Designing a nanobody against a bacterial thioredoxin-like protein

The target is a bacterial thioredoxin-like fold domain-containing protein. Its binding site spans the face of a helix, a neighbouring strand and nearby loops. All structures and outcomes here are computed predictions, and experiments might show something different.

The target sequence, which may be one domain of the protein, is: MKKIQVLGPGCAKCSQTAEMITAAALKQKVEVEVTKVTDLKVMLSFGILSTPAVVVEGTLVHSGSVPKLEQILDWLKPYPLRRPLVRLRPC

The starting binder, a nanobody of 121 residues, is: QVQLQESGGGLVQAGGSLRLSCAASGRTDSISVMGWFRQAPGTEREFVAAIIVRDGSPYYADSVKGRFTISIDKAKNTVYLQMNSLKPEDTAVYYCAAVTFEYDKPEEKYWGQGTQVTVSS

Computed backbone of the complex, before any changes:
Amino acid sequence: MKKIQVLGPGCAKCSQTAEMITAAALKQKVEVEVTKVTDLKVMLSFGILSTPAVVVEGTLVHSGSVPKLEQILDWLKPYPLRRPLVRLRPC
Amino acid sequence: QVQLQESGGGLVQAGGSLRLSCAASGRTDSISVMGWFRQAPGTEREFVAAIIVRDGSPYYADSVKGRFTISIDKAKNTVYLQMNSLKPEDTAVYYCAAVTFEYDKPEEKYWGQGTQVTVSS
């Protein structure tokens, strides 16, 4: 089971991101635990200044936009993730 | 604290159609994704279709794409599965599912009791 956190202050884009991840995981038969996180201390611990942000298994993989489905599918694969260079932007 | 009730199952000949319904009750305001799964005897439960409540975006298993259509009536908190061009391999118990979100808590999944769909040759 993959633990995925969607970080942000509760804006529509953060909700959209969580919903897309959940729906994609259902289709791909990947067990996930998706949490929408608003805690500022958690966001600061990952160095996040722009939201929505996505943390997969404790690794920040995306921030600053609603991710594309192609990105979400990569995060759901059982293979090791490649870490992109993350640009910091507000939600 | 979401309750799901499926209906619309039955026996149909191959090539026929059925429409399944799933009504949600309880704390329905937190439901963000609804969908359908199915399980044939001796197999694991498999994904059929899902829909994002907020914008109606549908997701389908490859095996049903083009034959099944998922839709939602938000006012009734009811999701539908229109099943066309049914095949014997579609025979299964169909389960409704709902996913809820609350901030700073993990998502929760809820399941219905299931409705039997039988497709004869």
């Amino acid at each position: 089971m993959k633990k995925i956190q969607v970080l942000g202050p509760g804006c529509a884009k953060c909700s959209q991101t969580a919903e897309m991840i959940t729906a994609a995981a259902l289709k791909q038969k990947v067990e996930v635990e998706v949490t929408k996180v608003t805690d500022l201390k958690v966001m600061l611990s990952f160095g996040i200044l722009s939201t929505p942000a996505v943390v997969v298994e404790g690794t920040l993989v995306h921030s600053g936009s609603v991710p594309k489905l192609e990105q979400i599918l990569d995060w759901l694969k059982p293979y090791p993730l490649r870490r992109p260079l993350v640009r910091l932007r507000p939600c | 604290q979401v309750q799901l009730q499926e209906s619309g199952g039955g026996l149909v000949q191959a090539g026929g159609s059925l429409r399944l319904s799933c009504a949600a009750s309880g704390r329905t305001d937190s439901i963000s994704v609804m969908g359908w799964f199915r399980q044939a005897p001796g197999t694991e439960r498999e994904f059929v279709a899902a829909i994002i409540v907020r914008d109606g975006s549908p997701y389908y298993a490859d095996s049903v794409k083009g034959r099944f259509t998922i839709s939602i009536d938000k006012a009734k908190n009811t999701v539908y599965l229109q099943m066309n061009s049914l095949k014997p391999e579609d025979t299964a118990v169909y389960y409704c599912a709902a996913v809820t979100f609350e901030y700073d808590k993990p998502e929760e999944k809820y399941w219905g009791q299931g409705t039997q769909v039988t497709v004869s040759s």

Residues are numbered sequentially along each chain, not by an antibody scheme. The binder's first two variable loops, CDR1 and CDR2, meet the target helix around E19 and A23, while its framework covers target L26. The third loop, CDR3, runs along the target from E33 to T38. Each candidate is made from, and compared with, the best design so far, called the parent sequence.

The first candidate carries K105E, reversing the charge of a CDR3 lysine that only grazes target V34, T35 and K36. The predicted affinity conferred by K105E trails that of the parent sequence, and the change is dropped. The binder adopts a different pose, with E105 just reaching target P9 and C11. Another negative charge may disturb an already acidic loop.

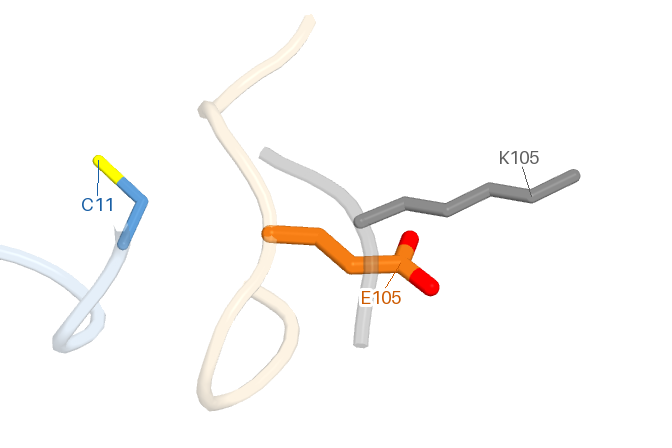
K105E near target C11, with the earlier binder laid onto the new pose, the old side chain gray, the new one orange and the target blue. Only one of the repeated predictions is pictured each time, with dashes for its possible hydrogen bonds; some don't hold up in repeat predictions, and the text doesn't count them.

The next candidate combines S32D/D104G/E107P. Binder S32 rests against target E19, while binder D104 and E107 form backbone hydrogen bonds with target K36 and V34 and also bond to target T38 and T22, respectively. With these changes, the binder is expected to bind far less tightly, so none is kept. No reliable pose emerges. Glycine loosens a backbone and proline cannot donate a backbone hydrogen bond, so strand pairing may suffer, although the three effects cannot be separated.

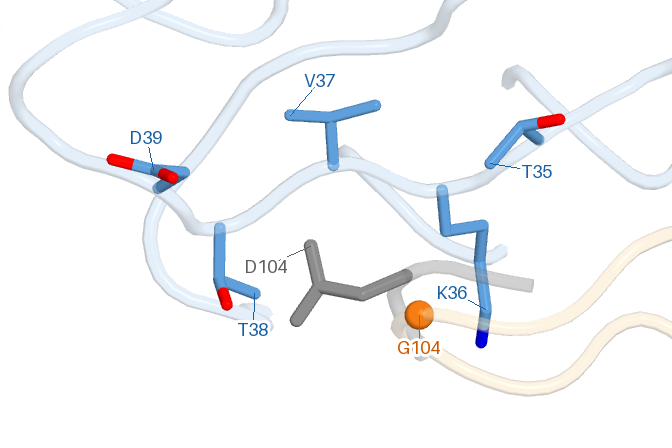
D104G beside target T35 through D39, overlaid on the parent pose.

P106L replaces a CDR3 proline that lies against target E33. The mutation severely compromises predicted affinity, and proline stays. The binder cannot be placed with confidence. Because the proline ring restricts backbone rotation, it may hold the loop in a shape suited to the target strand.

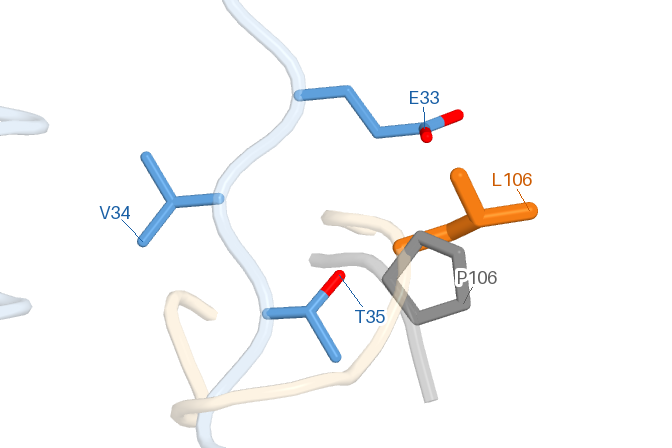
P106L beside target E33, V34 and T35, overlaid on the parent pose.

Y103H/K105V/K109N alters three CDR3 residues. The tyrosine contacts target G10, K36 and T38 and hydrogen bonds to the G10 backbone. Binder K105 skims the strand, and binder K109 brushes target L26 and V32. The prediction flags a large affinity loss, and the parent sequence stands. With no dependable pose, the cause is uncertain, but a smaller ring and the removal of two positive charges are both plausible contributors.

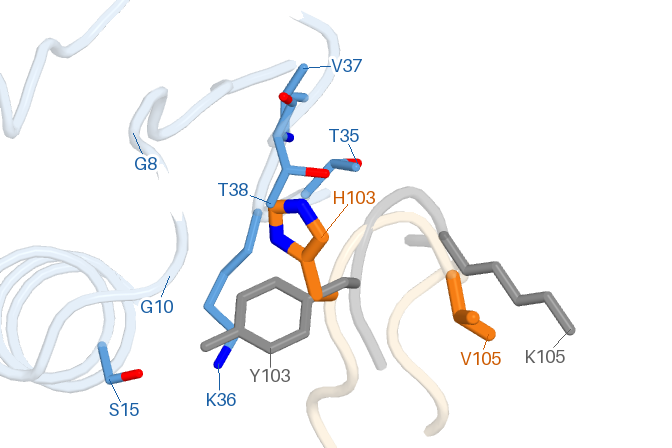
Y103H and K105V near target G10, S15 and T35 through T38, overlaid on the parent pose.

F101K puts lysine in place of a CDR3 phenylalanine that sits against target A18, V34 and K36. The binder bearing F101K is predicted to engage the target more tightly, and it becomes the parent sequence. Lysine keeps the contacts with target A18 and V34 and adds a hydrogen bond to target T22, although binder E107 loses a bond to the target V34 backbone. A flexible aliphatic chain may fit between helix and strand better than a rigid ring.

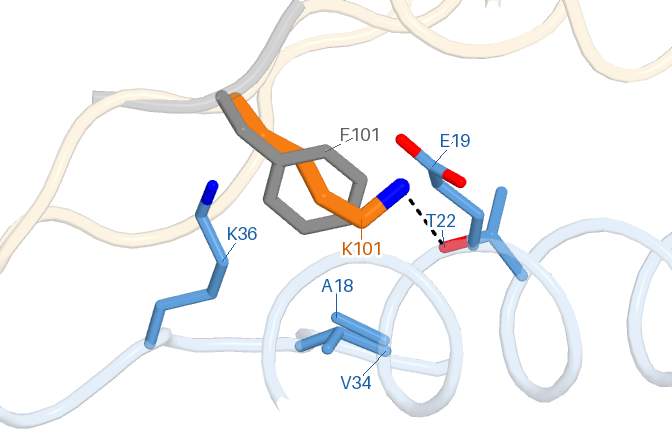
F101K among target A18, E19, T22, V34 and K36.

K105A shortens the binder lysine that lightly touches target V34, T35 and K36. The computed affinity falls far below that of the parent sequence, so lysine is retained. No trustworthy pose results. Alanine adds no negative charge, which suggests that lysine itself supplies something useful, perhaps charge balance or support for the loop. Its sparse target contacts do not explain the effect.

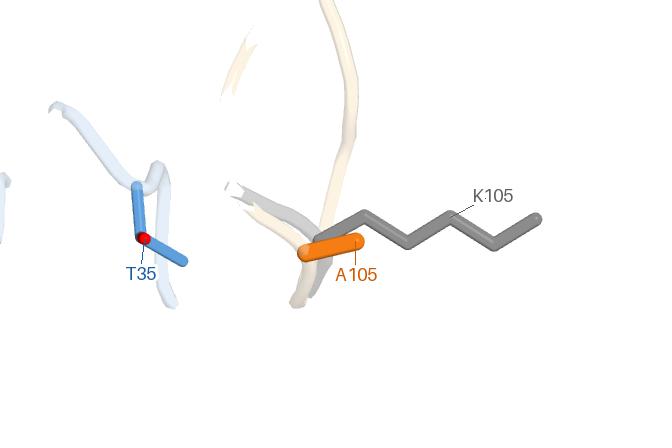
K105A beside target T35.

D104N exchanges an acid for its amide at the binder position that pairs with the target K36 backbone and hydrogen bonds to target T38. With D104N, the binder is expected to bind more tightly, and the change is carried forward. Asparagine preserves those bonds, and a salt bridge appears elsewhere between binder E44 and target K29. Removing a negative charge near target D39 while keeping the side chain's shape may account for the gain.

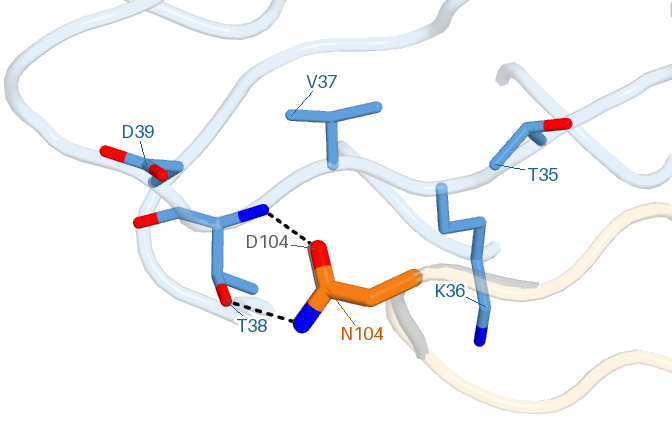
D104N alongside target T35 through D39.

D29F/K101L/E107D spans two loops. Binder D29, in CDR1, has no steady target contact. Binder K101 touches target A18 and V34, binder E107 pairs with target V34, and both hydrogen bond to target T22. Together the mutations boost predicted affinity, and all three enter the parent sequence.

Binder F29 also makes no steady contact, while L101 nestles against target A18, E19 and V34. Binder D107 keeps the backbone pairing, adds a bond to the target V34 backbone and touches target E33. Elsewhere, binder V33 reaches target A23 and binder K109 bonds to the target V32 backbone, while the salt bridge to target K29 disappears. Leucine plausibly suits the nonpolar patch, and the shorter acid may settle the loop against the strand, but no single change can take the credit.

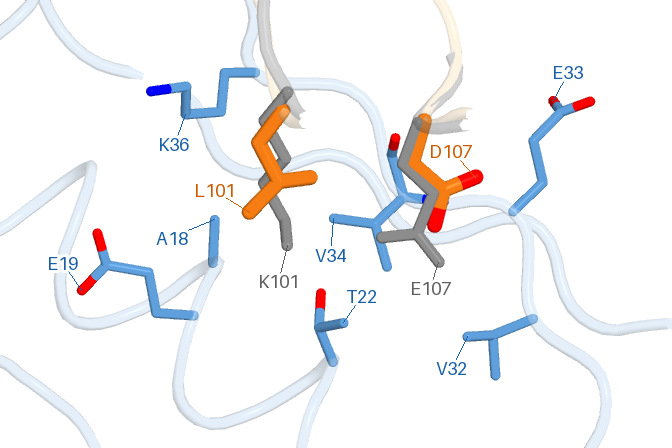
K101L and E107D near target A18, E19, T22, E33 and V34.

K105E is now tried in this new background, where the binder lysine still grazes target V34, T35 and K36. The prediction signals a large loss of affinity, and the change is set aside. Glutamate makes only faint contact with target V34 and T35. Binder R45 gains a backbone hydrogen bond to target K29, and binder Y59 meets target L69. These contacts do not explain the loss, which again suggests an indirect role for lysine.

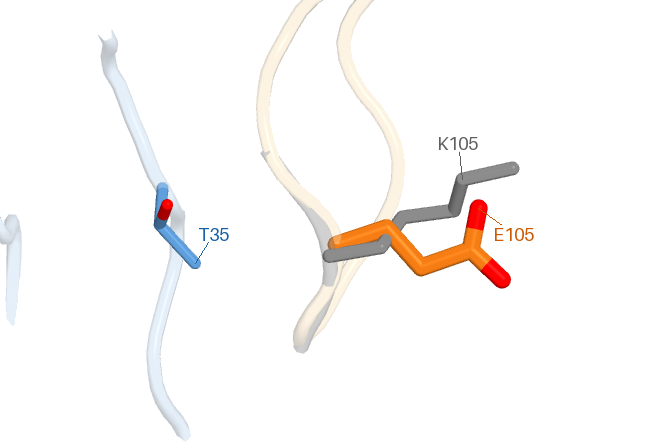
K105E beside target T35.

In A50L/P106D/K109R, the original alanine in CDR2 scarcely reaches target L26, the proline rests on target E33, and the lysine bonds to the target V32 backbone. The binder bearing these changes is modelled to engage the target far less tightly, and it is discarded. Leucine contacts target A23 and L26, arginine keeps the backbone bond, and aspartate bonds to target T35 but lies close to the acidic E33. Binder V33 and I52 lose contact with target A23 and M20, respectively. Charge repulsion, lost proline rigidity or crowding at the helix could each contribute.

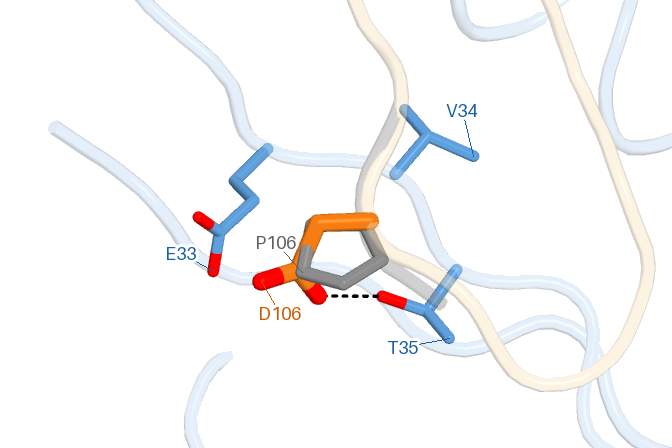
P106D beside target E33, V34 and T35.

I52M replaces a branched CDR2 side chain that presses against target E19 and M20. The predicted affinity conferred by I52M lags far behind that of the parent sequence, so isoleucine remains. Methionine touches the same residues, but the backbone of binder Y60 loses a hydrogen bond to target K27. The more flexible chain may seat CDR2 less well, though the contacts hardly account for so large an effect.

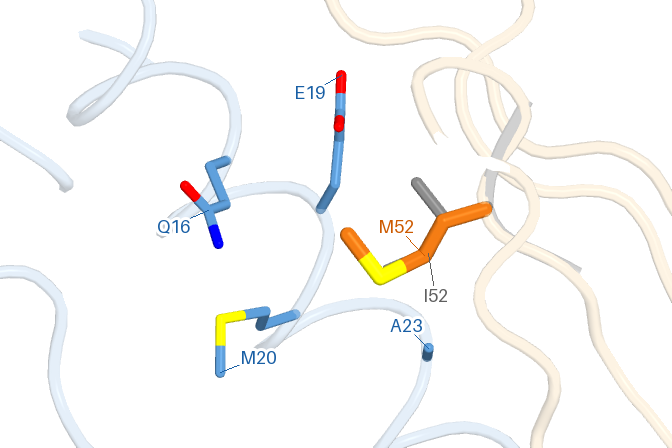
I52M near target Q16, E19, M20 and A23.

S32D is tested alone, at a CDR1 serine that now only brushes target E19. With S32D, the binder is expected to bind much less tightly, and serine is kept. Binder Y59 gains contact with target L69, but the new aspartate sits near target E19. Repulsion between the two acids is the likely cause.

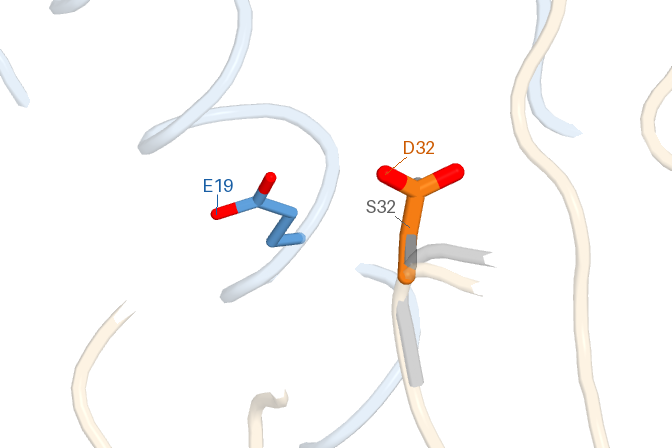
S32D beside target E19.

D55N neutralizes a CDR2 aspartate with no steady target contact. The mutation leaves predicted affinity about the same, and the parent sequence is unchanged. Asparagine makes no lasting contact either, so this charge is probably too far from the target to matter much.

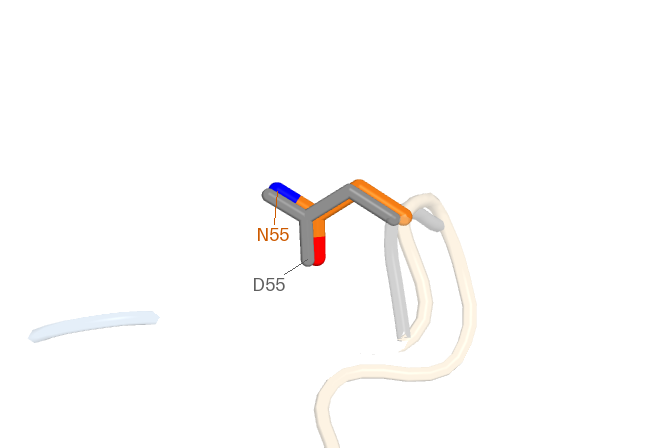
D55N, with no target residue close enough to be drawn.

Y59G/Y103H/P106Q replaces three binder rings. Y59 lies on target A23 and P106 on target E33, while Y103 holds its contacts with target G10, K36 and T38 and by now also hydrogen bonds to target S15. The prediction flags a steep drop in affinity, and the changes are rejected. No convincing pose is found. Lost aromatic packing and a looser CDR3 are reasonable explanations, but their shares are unknown.

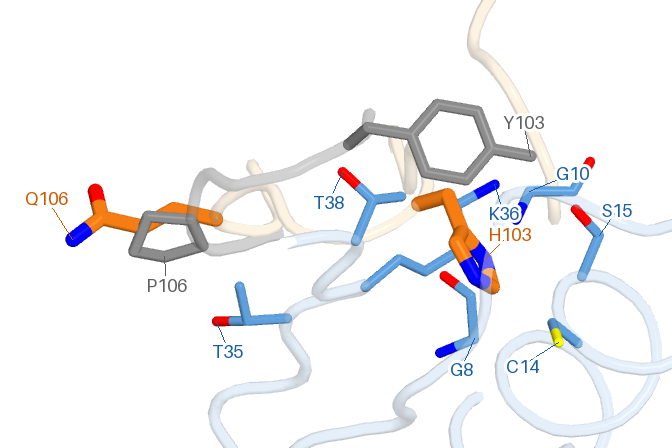
Y103H and P106Q near target G10, S15, T35, K36 and T38, overlaid on the parent pose.

V99N/Y103E/N104Q changes the binder valine touching target T22, the tyrosine reaching target G10 and S15, and the asparagine bonded to target K36 and T38. This binder is predicted to engage the target far less tightly than the parent sequence and is not kept. Binder N99 and Q104 preserve the earlier contacts, with Q104 also touching target V37, but E103 retains only target T38. Binder L101 shifts from target E19 to K36, and binder D107 and K109 lose their links to target E33 and V32, respectively. Loss of the tyrosine is a plausible cause, though it is not isolated.

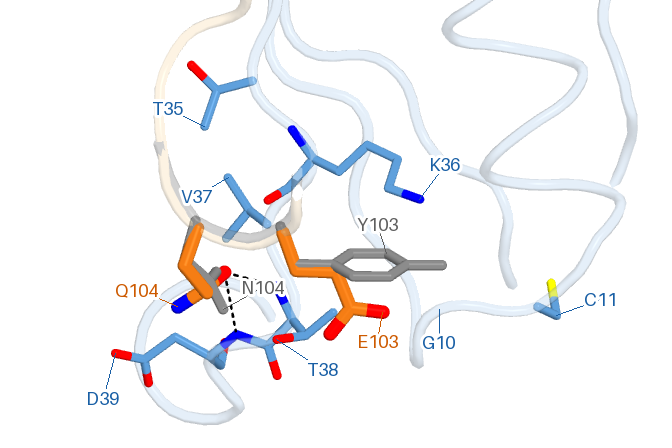
N104Q and Y103E near target G10, C11 and T35 through D39.

V99F/L101M/Y103F enlarges the valine on target T22, lengthens the leucine on target A18, E19 and V34, and removes the hydroxyl from the tyrosine bonded to target G10 and S15. The computed affinity trails that of the parent sequence by a wide margin, so the candidate is dropped. Its placement is too uncertain to assign contacts. Crowding at the helix or lost hydrogen bonding could be responsible.

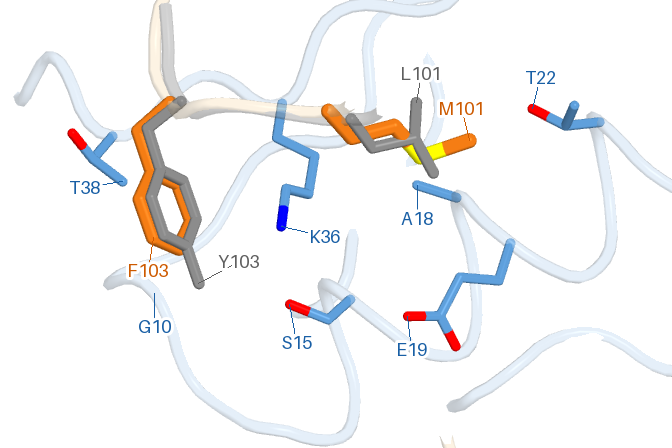
Y103F and L101M near target G10, S15, A18, E19 and K36, overlaid on the parent pose.

In V33S/I52V/N104R, the original binder valine covers target E19, T22 and A23, the isoleucine meets target E19 and M20, and the asparagine bonds to target K36 and T38. With these changes, the binder is expected to bind far less tightly, and none is adopted. The pose is unresolved. Smaller side chains may leave gaps against the helix, and arginine may be too bulky or unfavorably charged near target K36.

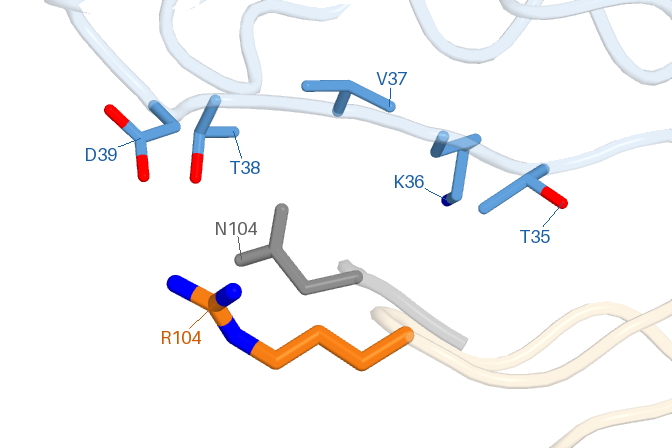
N104R beside target T35 through D39, overlaid on the parent pose.

The best design overall carries D29F/F101L/D104N/E107D, and its predicted binding is far better than that of the starting nanobody, with a confidently modelled interface. Its sequence is: QVQLQESGGGLVQAGGSLRLSCAASGRTFSISVMGWFRQAPGTEREFVAAIIVRDGSPYYADSVKGRFTISIDKAKNTVYLQMNSLKPEDTAVYYCAAVTLEYNKPDEKYWGQGTQVTVSS

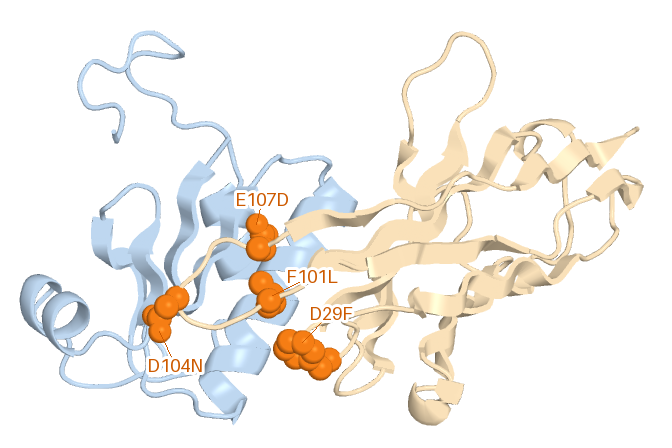
The final complex, with the target pale blue, the binder pale orange and side chains that differ from the start shown as orange spheres.

Along the target helix, the predictions favor branched nonpolar side chains at binder V33, I52, V99 and L101, with aromatic F37, F47 and Y59 covering target A23, L26 and K27. Binder R54 supplies a positive partner for target E19. Along the strand, they favor backbone pairing through short polar residues, neutral N104 and acidic D107, supported by binder P106 and K109. Tyrosine at binder position 103 offers both a ring and a hydroxyl near target G10 and S15, although it is only ever replaced alongside other changes.

The predictions argue against placing acids beside target E19 or, less certainly, E33, and against methionine at binder position 52. They also favor preserving the residues that may shape CDR3, namely P106 and K105, even though that lysine hardly contacts the target.